A binder to this site on a 4Fe-4S ferredoxin-type domain-containing protein had to accommodate a loop bearing tryptophan and valine, along with nearby acidic side chains and backbone groups seeking hydrogen bonds. None of the antibody Fv designs described here was made or assayed, so all structures and outcomes are computed.

Target sequence: MNLKFKGEDLKQIKIQVFPEKCTGCLRCQLICSFIYEGAFNPLKAKIVVNWVDGEISFKDDCTNCGSCVEYCGYGALKLVEAENV

Starting Fv: VH: QVQLVQSGGEVKKPGASVKVSCKASGYTYTIIYSSWVRQAPGQGLEWMGWIHELYGITKYAQKVQGRVSMTIDTHTSTANMELRSLRSDDTAVYYCAKILRPPPGSSGPRWLMVWGQGTTVTVSS VL: DVVMTQSPLSLPVTLGQPASISCRSSQSLVNSNGINSLSWFQQRPGQSPRRLIYKASNRVSGVPDRFSGSGSGTDFTLKISRVEAEDVGVYYCMQSLTTPLTFGGGTKVEIK

Modelled complex:
């Protein structure tokens, strides 16, 4: 869905995280870095798996494209619609 | 129930290398990352780097970049840290710390941190 | 690198009295979910470190409830409500928002 064409009727797609389901497999970081950096380098991904604290977060330049959701095989990520502000 | 057993202490000369091993003892959960932290005598803790247990992907602290190598032997479930070109200021206790996921259905935190007993490395002429 | 500054360096405390340890980071430790990536560790004399608190305020399972963490952003506090003899040791804060992971300089807690 291209939100720019929607103009004033903005429902934003967000990625909901379920860190308790994360296995640390890094598939989300691998696909994200490949799409945006052209290489499989988890350190350059826009999605961050912080396994020290068991948290999943996103860098400010994440586009919410959802590729990480597609490649997570464990249900730790889900696309959801966010409410307008 | 999970304990990390590190290799024994070592005395090295400047310019030498040291390899410290760290093995999970007893029942093994899924180990996600291994980190190495050192502590010079009378000093605080200094992170050296980590390695992803499955992919072998590493990140090293800049201070030791170029001199450190971290590897995993998956057959023995042993993490290894090698520090090359030793200097006297590398004298420290070296700890491994591992991030583990307990078995499904276990009570308690899903992301456990467990520390080894430490390995004393002394670098002297 | 994120600099972590602890105070005080030394904290002599009377048995049964409260203790408070401060940690300040050179940048905010809040991630995109509003979670503070700050841990507290205890190192008893001659022992390995052990994690007490993660995400600024979450007690690790098995840690006594006299330990509590608070704070957000750049300012964090570890409190011990009633110090016991077994609490002697050095306490470290650590940030885990970004690499390199960095520790505070430590606070030595000792009984007067």
């Amino acid at each position: 869905m291209n939100l720019k064409f929607k103009g004033e009727d903005l429902k934003q797609i967000k990625i909901q995280v379920f860190p308790e389901k994360c296995t640390g497999c890094l598939r989300c970081q691998l696909i994200c870095s490949f799409i945006y950096e052209g290489a499989f380098n988890p350190l350059k991904a826009k999605i961050v798996v912080n396994w020290v604290d068991g948290e999943i977060s996103f860098k400010d330049d994440c586009t919410n494209c959802g590729s990480c959701v597609e490649y997570c095989g464990y249900g730790a990520l889900k696309l959801v619609e966010a409410e307008n502000v | 129930q999970v304990q990390l057993v590190q290799s024994g202490g070592e005395v090295k000369k400047p310019g030498a290398s040291v390899k410290v091993s760290c093995k999970a003892s007893g029942y093994t959960y899924t180990i996600i990352y291994s980190s190495w932290v050192r502590q010079a005598p009378g000093q605080g803790l200094e992170w050296m780097g980590w390695i992803h247990e499955l992919y072998g992907i590493t990140k090293y602290a800049q201070k030791v970049q170029g001199r450190v190598s971290m590897t995993i032997d998956t057959h023995t479930s042993t993490a290894n840290m090698e520090l090359r070109s030793l200097r006297s200021d590398d004298t420290a206790v070296y700890y491994c710390a591992k991030i583990l996921r307990p078995p499904p259905g276990s009570s308690g935190p899903r992301w456990l941190m467990v520390w080894g007993q430490g390995t004393t490395v002394t670098v002297s002429s | 690198d994120v600099v972590m500054t602890q105070s005080p360096l030394s904290l002599p405390v009377t048995l049964g009295q409260p203790a408070s340890i401060s940690c300040r980071s050179s940048q905010s430790l809040v991630n995109s979910n509003g979670i503070n990536s700050l841990s507290w560790f205890q190192q008893r004399p001659g022992q390995s470190p052990r994690r007490l608190i993660y995400k600024a305020s979450n007690r690790v399972s098995g840690v006594p409830d006299r330990f509590s963490g608070s704070g957000s952003g750049t300012d964090f506090t570890l409190k011990i409500s009633r110090v016991e003899a077994e609490d002697v040791g050095v306490y470290y804060c650590m940030q885990s928002l970004t690499t390199p992971l960095t520790f505070g300089g430590g606070t030595k807690v000792e009984i007067k």

Numbering runs sequentially along each chain, not by an antibody scheme. In the starting model, the heavy chain met target Trp51 and the Cys22–Leu26 loop, while the light chain lay along target Asn50–Phe58. This design was the first template, and each variant was compared with the template then current.

With heavy-chain Met113Gln applied, predicted binding was greatly reduced. The CDR-H3 methionine had only grazed target Val52, and the variant could not be placed reliably on the target. So slight a contact does not explain the loss, although a polar amide may have disturbed packing at the loop's base.

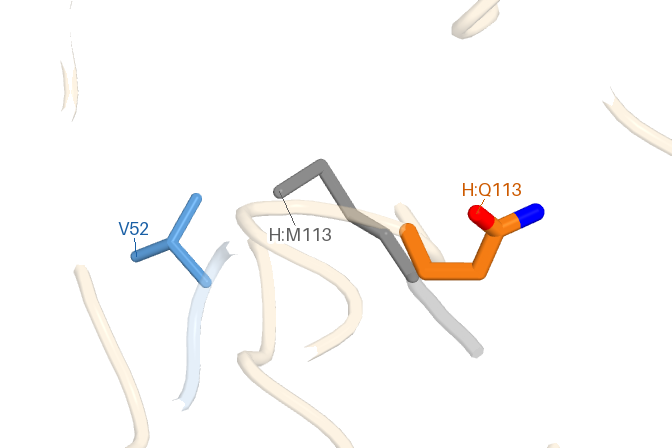
Heavy-chain Met113Gln near target Val52, with the variant laid onto the earlier design's pose (old side chain gray, new one orange, target blue). Only one of the repeated predictions is pictured each time, with dashes for its possible hydrogen bonds; the text follows the consensus of the predictions, so the two can differ.

When light-chain Ser32Ala was made, the binder was predicted to bind about equally well. Removing the CDR-L1 hydroxyl cost a hydrogen bond to the backbone of target Phe58, and light-chain Asn31 left target Ser57. A new hydrogen bond from light-chain Asn33 to target Glu55 may have compensated.

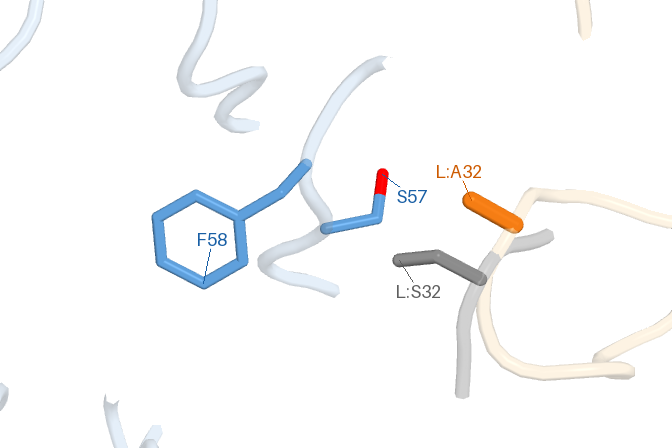
Light-chain Ser32Ala beside target Ser57 and Phe58.

Carrying heavy-chain His52Arg/light-chain Ser37Glu, the binder formed a weaker predicted interaction than the template, and its pose was uncertain. The CDR-H2 histidine had hydrogen-bonded to the backbone of target Gly24 and packed against target Leu26; the CDR-L1 serine had brushed target Asn50 and Asp53. Arginine may have been too long, or glutamate repelled by the aspartate, but the effects were not separated.

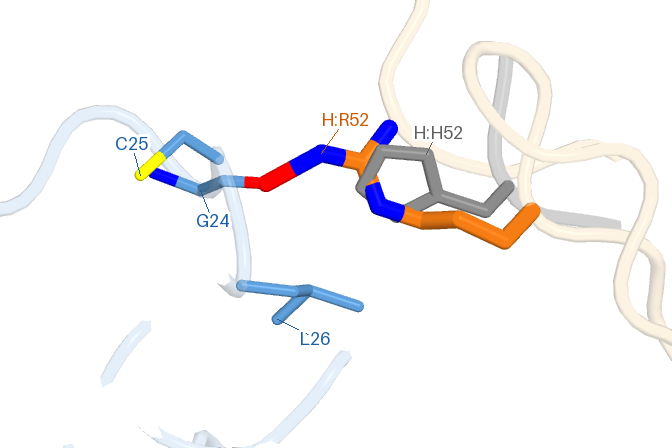
Heavy-chain His52Arg beside target Gly24, Cys25 and Leu26.

Predicted binding strength for heavy-chain Tyr33Ile/light-chain Tyr54His seemed level with the template. Isoleucine in CDR-H1 kept the tyrosine's packing against target Trp51 without its hydrogen bond, suggesting that nonpolar contact could suffice. The framework histidine lost a marginal contact with target Asp53. Elsewhere, heavy-chain packing increased while light-chain hydrogen bonds to target Val52 and Asp53 disappeared.

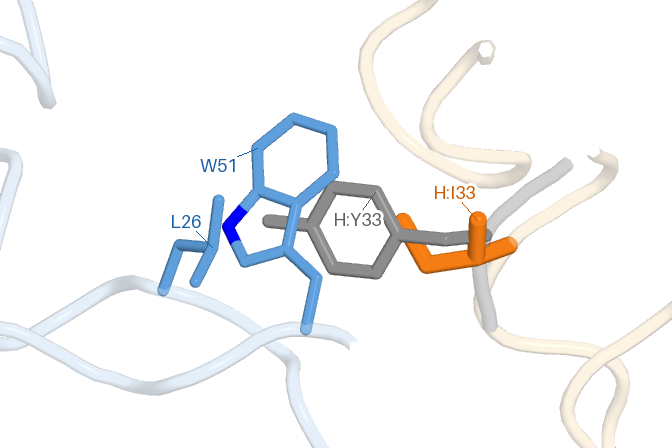
Heavy-chain Tyr33Ile beside target Leu26 and Trp51.

Light-chain Leu101Ala was highly favorable for predicted binding and became the template. The CDR-L3 leucine had skimmed target Val52, and alanine only skimmed target Trp51. However, heavy-chain Ser35 and Trp47 now packed against that tryptophan, and heavy-chain Ile32 against target Gly24. The smaller side chain probably let the indole settle between the variable domains, outweighing the hydrogen bonds lost from light-chain Arg51 and Ser96 to target Val52 and Asp53, respectively.

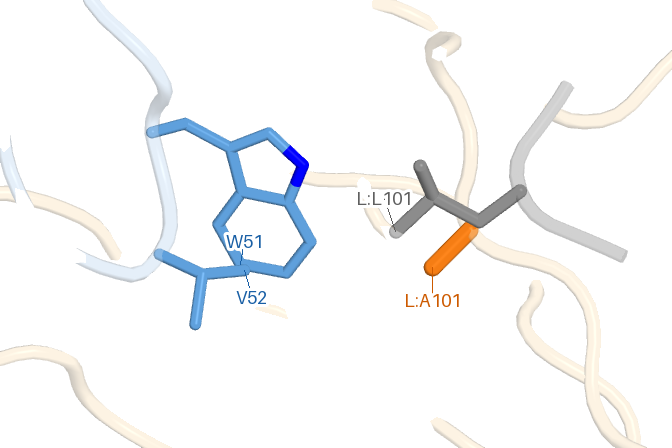
Light-chain Leu101Ala beside target Trp51 and Val52.

With heavy-chain Trp111Leu/light-chain Ser96Asp applied, predicted binding fell sharply and no dependable pose emerged. The CDR-H3 tryptophan had hydrogen-bonded to the backbone of target Cys22 and covered target Cys22, Gly24 and Trp51–Gly54. Leucine has neither its breadth nor its ring NH. The CDR-L3 serine had contacted target Asn50 and Val52, where aspartate would bring negative charge near target Asp53. Either swap, or both, could have been responsible.

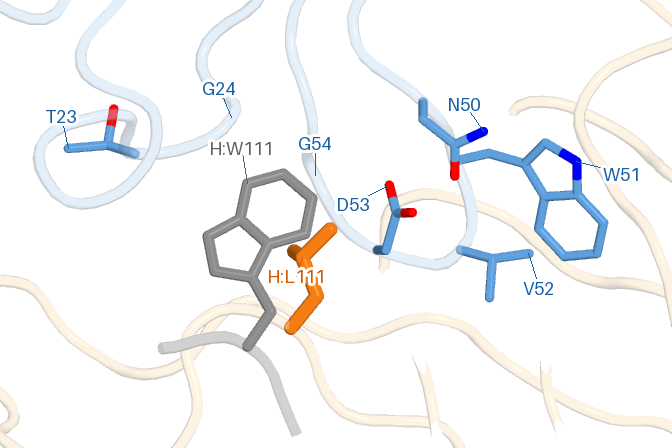
Heavy-chain Trp111Leu near target Thr23, Gly24 and Asn50–Gly54.

When light-chain Ser96Leu was made, the binder was predicted to bind worse. Leucine retained the backbone hydrogen bond to target Asn50 and the packing against target Val52. Heavy-chain Trp111 gained contact with target Thr23, while light-chain Lys55 stopped packing against target Asp53. These shifts did not clearly explain the decline, but a purely nonpolar side chain may have suited the polar surroundings poorly.

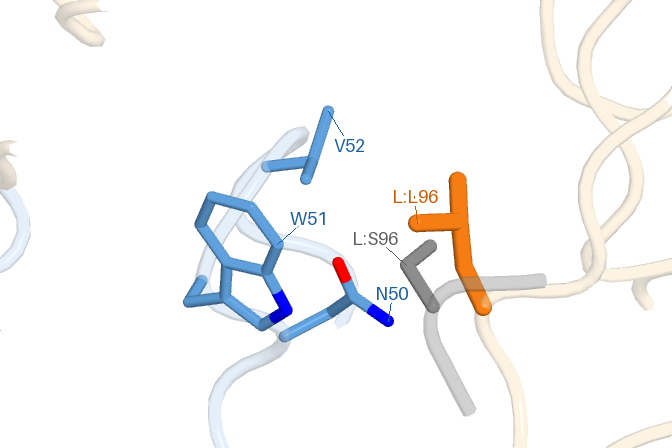
Light-chain Ser96Leu beside target Asn50, Trp51 and Val52.

Carrying light-chain Lys55Arg, the binder formed a predicted interaction that roughly matched the template's. Arginine preserved the CDR-L2 salt bridge to target Glu55, though not the lysine's packing against target Asp53 and Glu55. Positive charge apparently mattered more than side-chain shape.

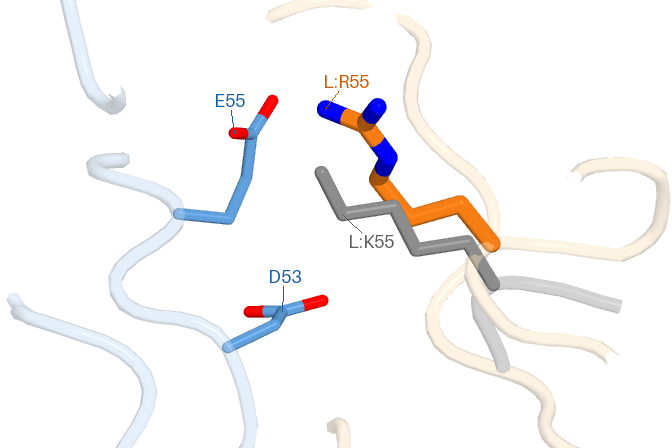
Light-chain Lys55Arg beside target Asp53 and Glu55.

Predicted binding strength for light-chain Pro100Ser was higher than for the template, which it replaced. The CDR-L3 proline had made no lasting target contact, whereas serine hydrogen-bonded through its backbone to target Trp51. Light-chain Leu97 also gained a backbone hydrogen bond to target Asn50, and light-chain Thr99 packed against target Leu43. Replacing proline frees a backbone NH and relaxes the chain, which plausibly improved the loop's fit.

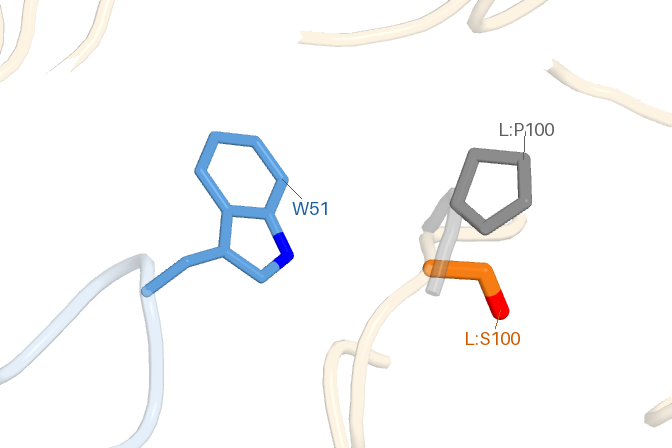
Light-chain Pro100Ser beside target Trp51.

Heavy-chain Trp50Ile/light-chain Ser37Tyr was about neutral for predicted binding. Isoleucine in CDR-H2 still touched target Trp51 but no longer reached target Leu43, while tyrosine packed against target Asn50 and Glu55, improving on the serine's glancing contacts. Among other shifts, light-chain Arg51 formed a salt bridge with target Asp53, and light-chain contacts with target Ser57 and Phe58 were lost. Gains and losses may have cancelled.

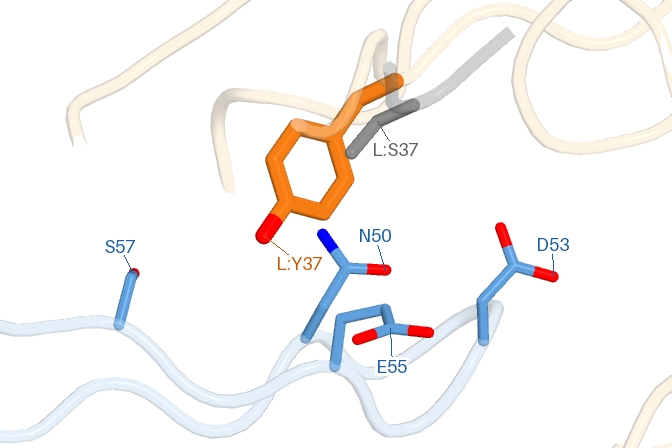
Light-chain Ser37Tyr beside target Asn50, Asp53, Glu55 and Ser57.

With heavy-chain Pro109Tyr applied, predicted binding was essentially maintained. Unlike the CDR-H3 proline, which had no persistent target contact, tyrosine packed against target Glu20. An aromatic ring against a charged residue at the site's edge presumably offered little.

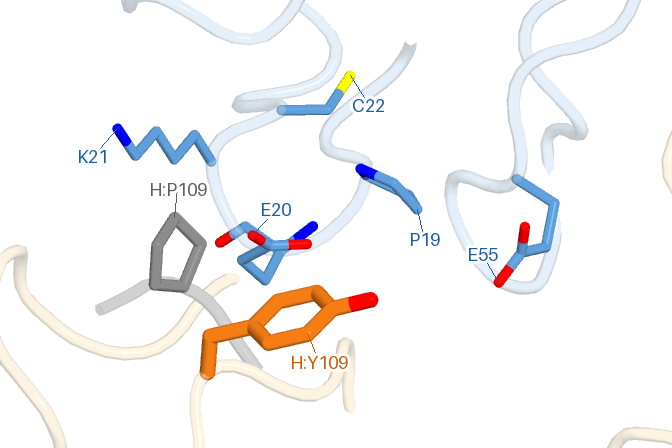
Heavy-chain Pro109Tyr near target Pro19–Cys22 and Glu55.

When light-chain Asn33Thr/Ser37Pro was made, the binder was expected to bind about as well as before. Threonine exchanged the asparagine's hydrogen bond to the backbone of target Ile56 for packing against target Ser57. Proline, like serine, only brushed target Asn50 and Asp53, and light-chain Leu97 lost its hydrogen bond to target Asn50. CDR-L1 thus appeared fairly tolerant.

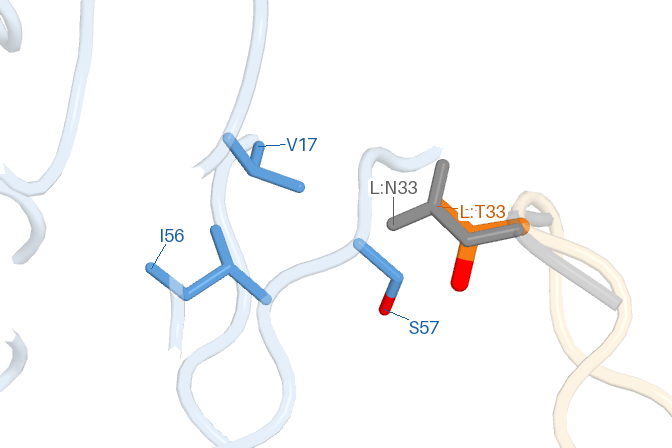
Light-chain Asn33Thr near target Val17, Ile56 and Ser57.

Carrying heavy-chain Leu54Ser/light-chain Thr99Tyr, the binder formed a stronger predicted interaction than the template, and both swaps were carried forward. Neither leucine nor serine at the CDR-H2 position steadily touched the target. In CDR-L3, tyrosine kept the threonine's packing against target Leu43, extended it to target Val48 and hydrogen-bonded to target Gln29. A ring tipped with a hydroxyl suits such a mixed surface, although neither swap was tried alone, so the gain could not be assigned.

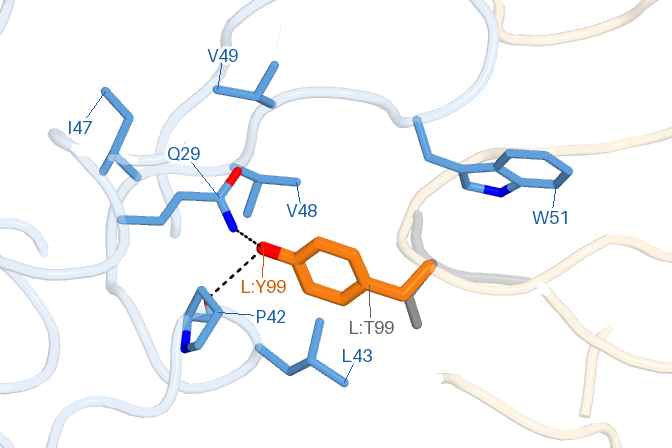
Light-chain Thr99Tyr among target Gln29, Leu43, Val48 and neighboring residues.

Predicted binding strength for light-chain Val60Ile seemed on a par with the template. Neither residue at this CDR-L2 position engaged the target. A salt bridge appeared between heavy-chain Arg110 and target Glu55, without evident benefit.

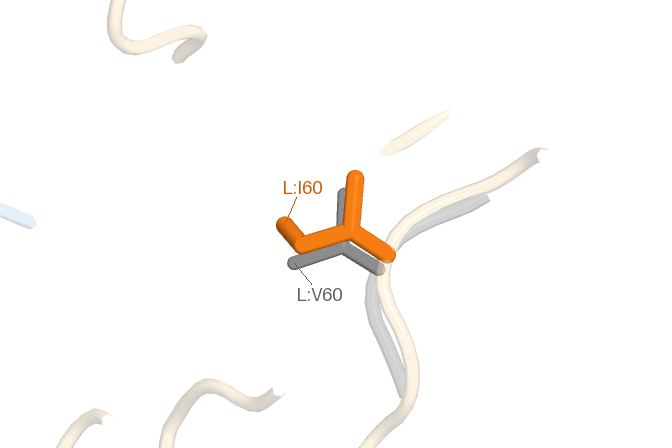
Light-chain Val60Ile, with no target residue close enough to be drawn.

Light-chain Ser96Tyr was roughly neutral for predicted binding. Tyrosine kept the serine's contacts, added packing against target Asn50 and Asp53, and hydrogen-bonded to the latter, while light-chain Ser37 lost a hydrogen bond to target Asn50. Bulk alone was therefore unlikely to explain the earlier leucine result; a hydroxyl, shared by serine and tyrosine, may suit this position.

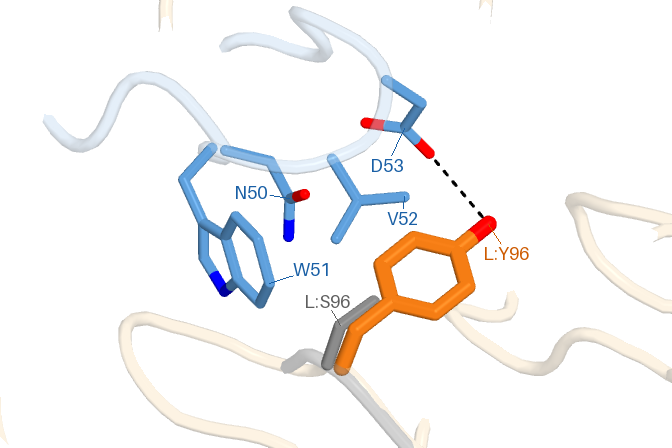
Light-chain Ser96Tyr beside target Asn50–Asp53.

With heavy-chain Leu112Met/light-chain Ala56Thr applied, predicted binding was little changed. These CDR-H3 and CDR-L2 positions had no sustained target contact before or after the swaps. Light-chain Ser37 gained a hydrogen bond to target Asp53, which brought no clear advantage.

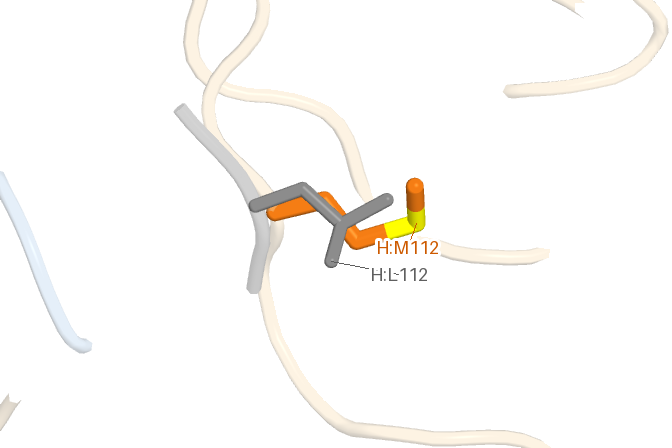
Heavy-chain Leu112Met, with no target residue close enough to be drawn.

The best design combined heavy-chain Leu54Ser with light-chain Thr99Tyr/Pro100Ser/Leu101Ala. It was predicted to bind far better than the starting Fv, and its interface was modelled with confidence.

Final Fv: VH: QVQLVQSGGEVKKPGASVKVSCKASGYTYTIIYSSWVRQAPGQGLEWMGWIHESYGITKYAQKVQGRVSMTIDTHTSTANMELRSLRSDDTAVYYCAKILRPPPGSSGPRWLMVWGQGTTVTVSS VL: DVVMTQSPLSLPVTLGQPASISCRSSQSLVNSNGINSLSWFQQRPGQSPRRLIYKASNRVSGVPDRFSGSGSGTDFTLKISRVEAEDVGVYYCMQSLTYSATFGGGTKVEIK

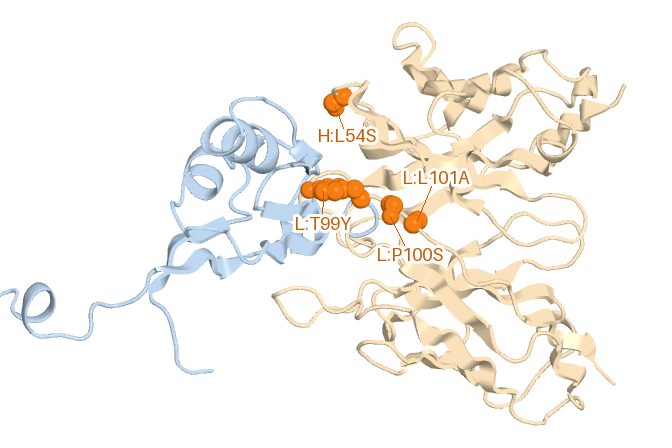
The final complex, with the target pale blue, the binder pale orange and side chains differing from the start shown as orange spheres.

Overall, the predictions favored enclosing target Trp51 with heavy-chain Tyr33, Ser35, Trp47, Trp50 and Ile99, with isoleucine tolerated at heavy-chain 33 or 50 in paired swaps. In the light chain they favored a small residue at 101, serine over proline at 100 and, less certainly, tyrosine at 99 to span target Gln29, Leu43 and Val48. Serine or tyrosine suited light-chain 96, and either lysine or arginine at light-chain 55 complemented target Glu55. Heavy-chain His52, Tyr55, Arg101 and Trp111 supplied hydrogen bonds to the backbone of target Cys22–Cys25.

The predictions argued against glutamine at heavy-chain 113 and leucine at light-chain 96. They also suggested caution in replacing heavy-chain His52 or Trp111, or placing acids near target Asp53, although those changes were seen only in pairs. Extra peripheral contacts offered little, and the clearest predicted gains came from reshaping CDR-L3 around the target's tryptophan.